Biochemist: The target is a peptidase M15C domain-containing protein: MKLSEKQIIFSKNIASLIVYADMIGIDLTFGDAFRSESQILLNFFGYKVVKGGLFGVKLVKHRKLSKTLKSLHAKRLAVDFNFFVNGELTYDKEKLLELGEFWEGLHPDNKWGGFWKFLDTPHFQMNN

The starting binder is an antibody Fv: VH: QVQLQQPGAEVVKPGASVRLSCKASGYTFTSYAINWVKQRPGQGLEWIGNIQPHKGKINHNEKFKSKATLTADTSSSTAYMQLSSLTSDDSAVYYCARKDLQNFDRDYWGQGTTLTVSS VL: DVQMTQSPASLSVSVGETVTITCRASENIKKLLAWYQQKQGKSPQLLVYATDMLAAGVPSRFSGSGSGTQYSLKINSLQSEDFGSYYCQHDSFRGWTFGSGTKLEIK

How does it sit?

Structural biologist: All structures and outcomes here are computed predictions, untested by experiment. Numbering is sequential along each chain; binder residues carry VH or VL, and the rest are the target's.

The Fv covers two helical stretches. VH F104 lies against V19, Y20, M23 and F102, and VH L101 against F102 and L106. VL L32, VL Y49 and VL A50 gather around M23 and I24. VH K55 forms a salt bridge with E104, while VL F93 meets E98 and E101.

Biochemist: What does VH S31N/Q102H do?

Structural biologist: The score is essentially unchanged, so the start remains the current lead. VH H102 hydrogen-bonds to N13 and S16, which the glutamine only grazed, and VH N31 settles against P108. Two VL contacts with E98 disappear, perhaps offsetting those gains.

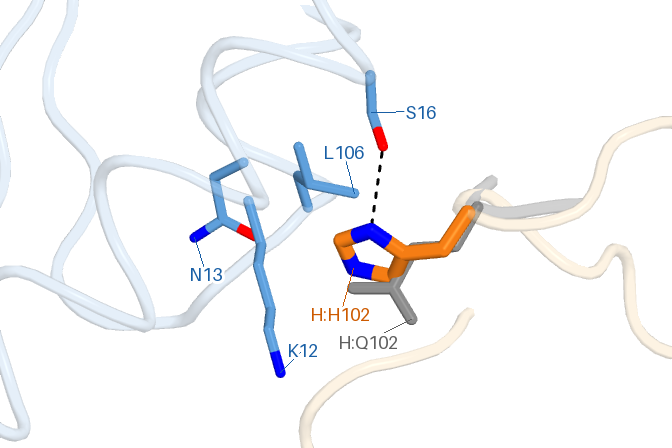
VH Q102H beside K12, N13, S16 and L106, with the old side chain gray, the new orange and target residues blue. Here and below, any dashes link polar atoms that lie close in one sampled model; the text counts only contacts that most of the models share.

Biochemist: And VH S31N with VL R94L?

Structural biologist: The modelled interface improves greatly, and this becomes the current lead. VL R94 hardly reached L97, whereas the leucine rests against E98 and E101, plausibly along their nonpolar stems. VH N31 again meets P108, and VL K30 picks up I24 and G25. Neither change appears alone, so the credit stays with the pair.

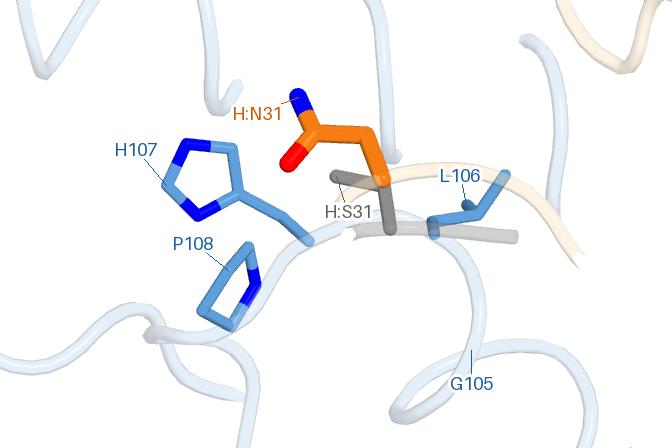
VH S31N near G105, L106, H107 and P108.

Biochemist: What about VL K30T/L32Y/L94G?

Structural biologist: It is far inferior by the score, with no reliable placement on the target. In the current lead, VL K30 and VL L32 flank I24, and VL L94 covers E98 and E101. Glycine removes that cover and tyrosine may crowd the helix, but their effects are inseparable.

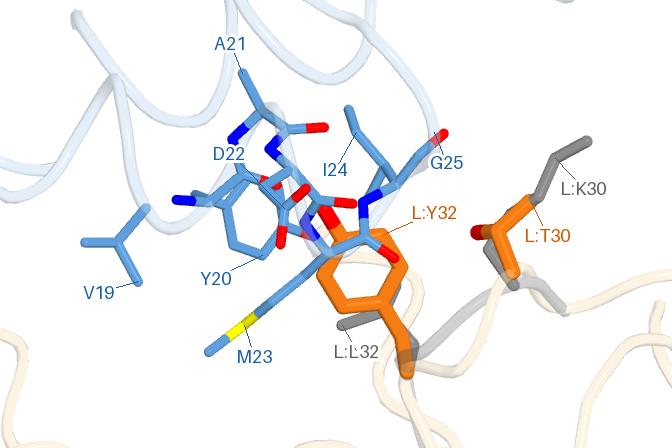
VL L32Y/K30T laid onto the earlier pose, near Y20, M23, I24 and G25.

Biochemist: VH K55E/Q102S with VL L94M?

Structural biologist: That is predicted to impair binding severely, and the pose becomes uncertain. VH K55E puts a negative charge where lysine paired with E104, so repulsion is plausible. Serine may fall short of VH Q102's hydrogen bond to N13, and methionine reshapes the side chain facing E98 and E101.

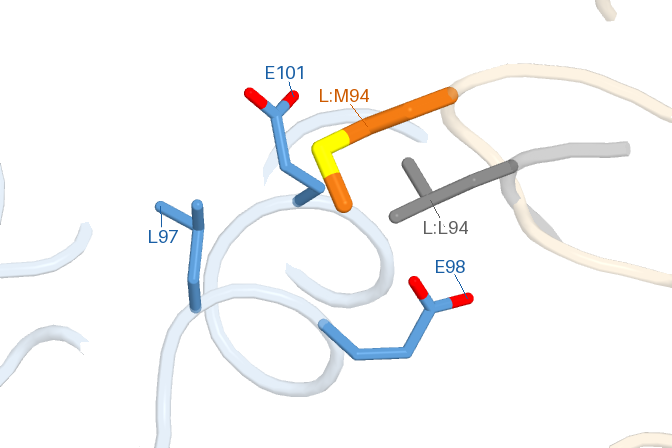
VL L94M with L97, E98 and E101.

Biochemist: How does VH H54K with VL I29M/K31H fare?

Structural biologist: The modelled interface deteriorates sharply, leaving no trustworthy new contacts. VL K31 had a salt bridge with D22, which a mostly neutral histidine would struggle to keep. The VH H54 ring against P108 also goes, while VL I29 only brushed M23.

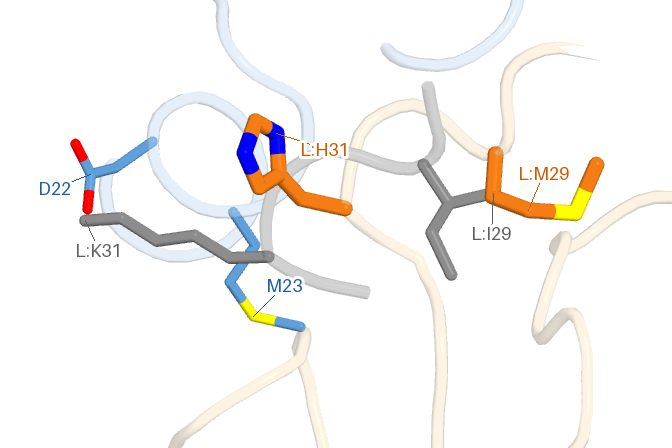
VL K31H/I29M beside D22 and M23.

Biochemist: And VH K57P with VL S92D/F93Y?

Structural biologist: By the score it is much inferior, and no dependable pose emerges. Proline removes VH K57's salt bridge with E101, and aspartate may repel E98, which VL S92 hydrogen-bonded. Tyrosine adds a hydroxyl to a ring already nestled among Y20, E101, F102 and G105.

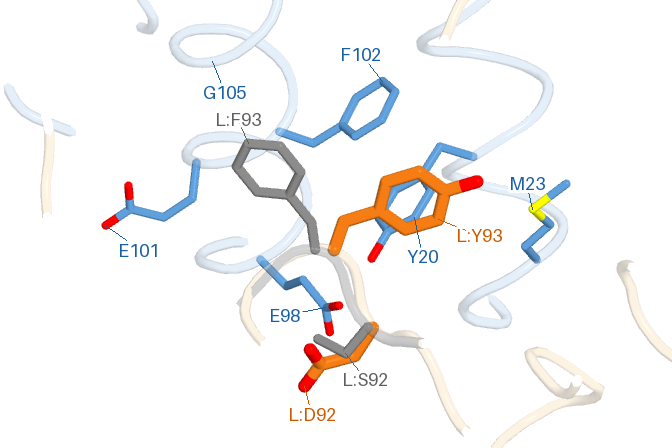
VL F93Y/S92D overlaid on the earlier pose, with Y20, E98, E101 and F102.

Biochemist: What happens with VH T30E and VL K31E/S92W?

Structural biologist: Predicted binding is badly impaired, and the placement is unresolved. VL K31E turns D22's partner into a like charge, and tryptophan may be too bulky for the serine's place beside E98. VH T30 had only marginal contact with P108.

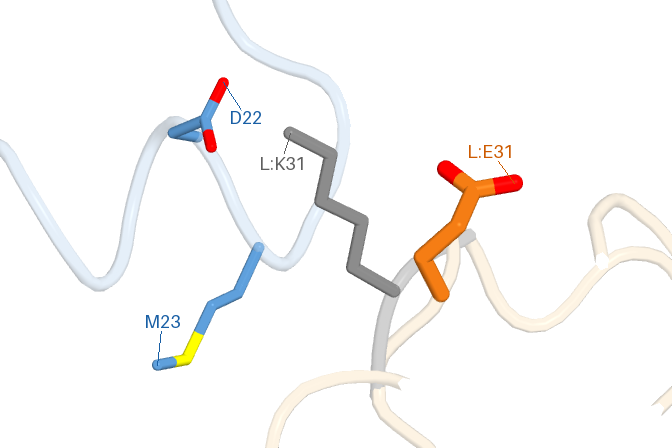
VL K31E laid onto the earlier pose beside D22 and M23.

Biochemist: VH K55S/F104V with VL K31F?

Structural biologist: This variant is far inferior by the score and finds no convincing pose. It removes the lysines paired with E104 and D22, and valine probably cannot span the ring's footprint on S16, V19, Y20, M23 and F102. Any of these could be responsible.

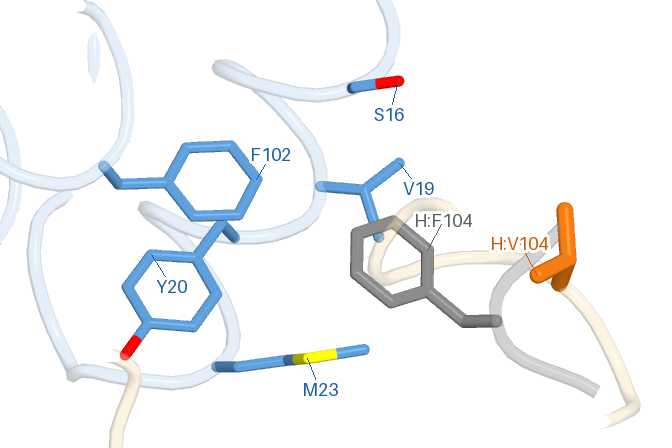
VH F104V on the earlier pose, amid S16, V19, Y20, M23 and F102.

Biochemist: What about VH H54K/L101I?

Structural biologist: It is predicted to impair binding greatly, with no reliable geometry. VH L101 lay against F102 and L106, its backbone hydrogen-bonded to S16; isoleucine branches nearer the backbone and may fit poorly. VH H54K recurs from another poor variant, casting suspicion on losing the ring at P108.

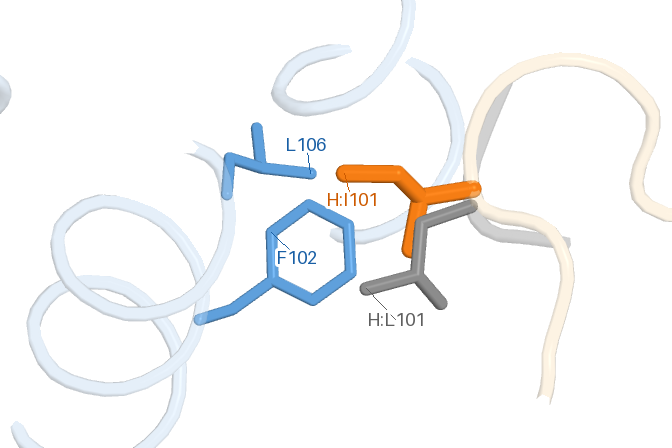
VH L101I superimposed on the earlier pose, by F102 and L106.

Biochemist: And VH A33P/L101Y/Q102H?

Structural biologist: It is superior by the score and becomes the current lead. VH Y101 keeps the leucine's contacts using a larger, aromatic side chain. VH H102 retains the hydrogen bond to N13 and adds contact with K12. Neither residue at VH 33 steadily touches the target, so any effect there is presumably indirect. No single change can claim the gain.

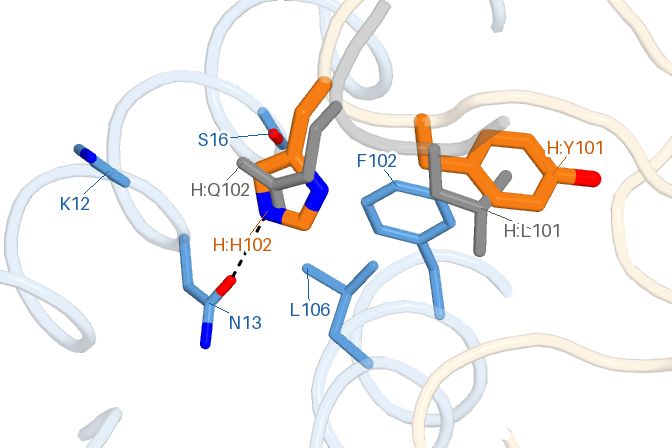
VH L101Y/Q102H with K12, N13, S16, F102 and L106.

Biochemist: What does VH Y32H/Q52L do?

Structural biologist: Predicted binding stays about level, so neither change is kept. VH L52 closes on G105, which glutamine only skimmed, and VH H32 just reaches it. Meanwhile, VH K55 loses its packing against E104.

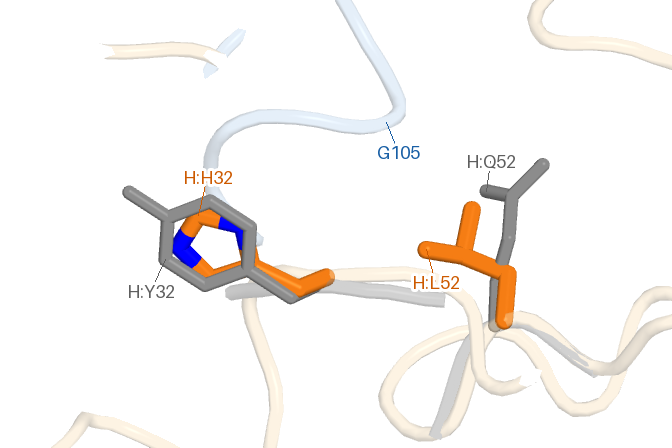
VH Q52L/Y32H around G105.

Biochemist: VL L32F/L94W?

Structural biologist: The modelled interface deteriorates greatly. Both aromatics keep the leucines' partners, but M23 loses its backbone hydrogen bond with VL K31 and its contact with VL A50, and VH Y101 leaves L106. The added bulk may push neighbouring contacts apart.

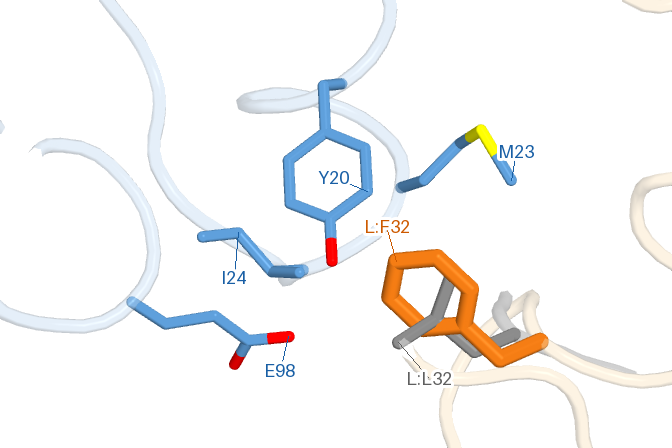
VL L32F near Y20, M23, I24 and E98.

Biochemist: How about VL I29R/F93L?

Structural biologist: It scores as far inferior. VL L93 keeps the backbone hydrogen bond to Y20 but no longer lies against Y20 or G105, suggesting leucine underfills the site. VH Y101 also loses L106. VL R29, like the isoleucine, scarcely meets M23.

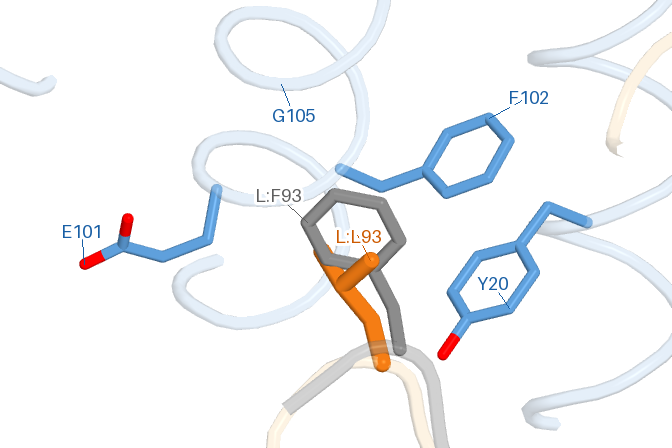
VL F93L among Y20, E101, F102 and G105.

Biochemist: And VH N31H with VL L32P/L94V?

Structural biologist: That is predicted to impair binding. VH H31 rests on H107 and P108, which asparagine only grazes in the current lead. However, VL P32 gives up Y20 and I24, and VL V94 retains just a faint touch on E101. The lost packing probably outweighs the gain.

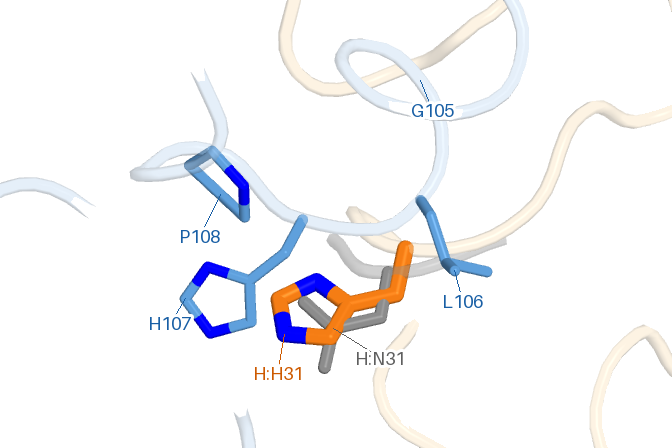
VH N31H beside G105, L106, H107 and P108.

Biochemist: VH Y101R with VL S92I?

Structural biologist: The modelled interface deteriorates drastically, and no pose is dependable. Arginine would bring charge to hydrophobic F102 and L106, while isoleucine lacks the serine's hydroxyl for hydrogen bonding near E98. Either could matter.

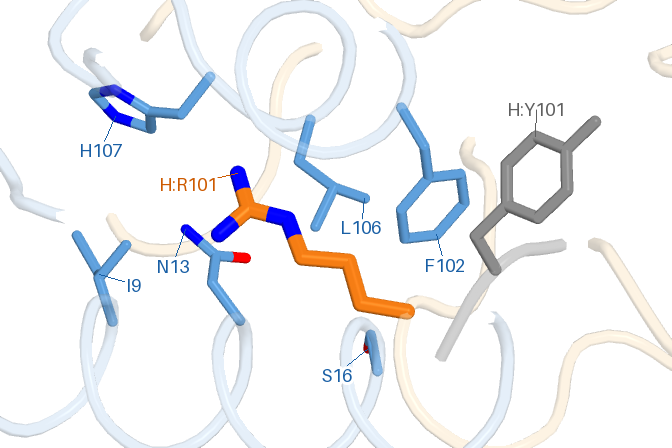
VH Y101R with N13, S16, F102 and L106.

Biochemist: What about VH Y101F with VL F93W?

Structural biologist: The variant is inferior by the score. VL W93 keeps the old contacts and adds a hydrogen bond to E101's backbone, but VH F101 loses L106. An extra hydrogen bond need not make a better interface.

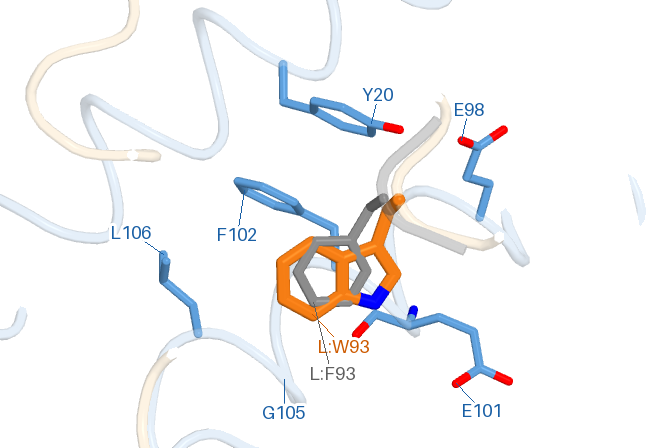
VL F93W amid Y20, E101, F102 and G105.

Biochemist: And VH Y101L with VL L32I?

Structural biologist: It is predicted to impair binding strongly. VH L101 still meets F102 and L106 but loses the backbone hydrogen bond to S16. VL I32 keeps I24 while losing Y20 and M23. Earlier leads accommodated VH L101, so I suspect the isoleucine, though it is not isolated.

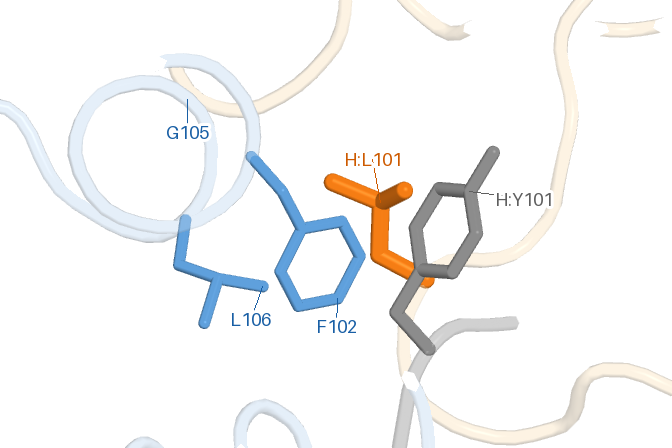
VH Y101L near F102, G105 and L106.

Biochemist: Which design comes out best?

Structural biologist: The one carrying VH S31N/A33P/L101Y/Q102H and VL R94L, far superior to the start by the score, with a confidently predicted interface: VH: QVQLQQPGAEVVKPGASVRLSCKASGYTFTNYPINWVKQRPGQGLEWIGNIQPHKGKINHNEKFKSKATLTADTSSSTAYMQLSSLTSDDSAVYYCARKDYHNFDRDYWGQGTTLTVSS VL: DVQMTQSPASLSVSVGETVTITCRASENIKKLLAWYQQKQGKSPQLLVYATDMLAAGVPSRFSGSGSGTQYSLKINSLQSEDFGSYYCQHDSFLGWTFGSGTKLEIK

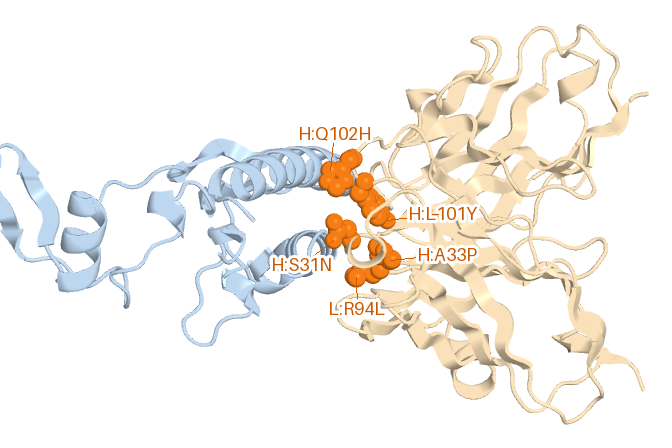
The final complex, with the target pale blue, the binder pale orange and side chains differing from the start as orange spheres.

Biochemist: So what does this target want?

Structural biologist: The predictions favor a hydrophobic centre with a polar rim. Aromatics fill the centre: VH Y101 on F102 and L106, VH F104 on V19 and M23, and VL F93 on Y20 and F102. Leucine suits VL 32 and VL 94.

Around them, VH K55, VH K57 and VL K31 pair with E104, E101 and D22 respectively. VH H54 lies against P108, VH H102 hydrogen-bonds to N13, and the small VL S92 to E98.

Because changes came in groups, individual preferences are inferences. Still, the predictions favor keeping those lysines, keeping acidic residues away from the target's carboxylates and charge out of the centre, and avoiding larger, smaller or differently branched replacements for the two VL leucines.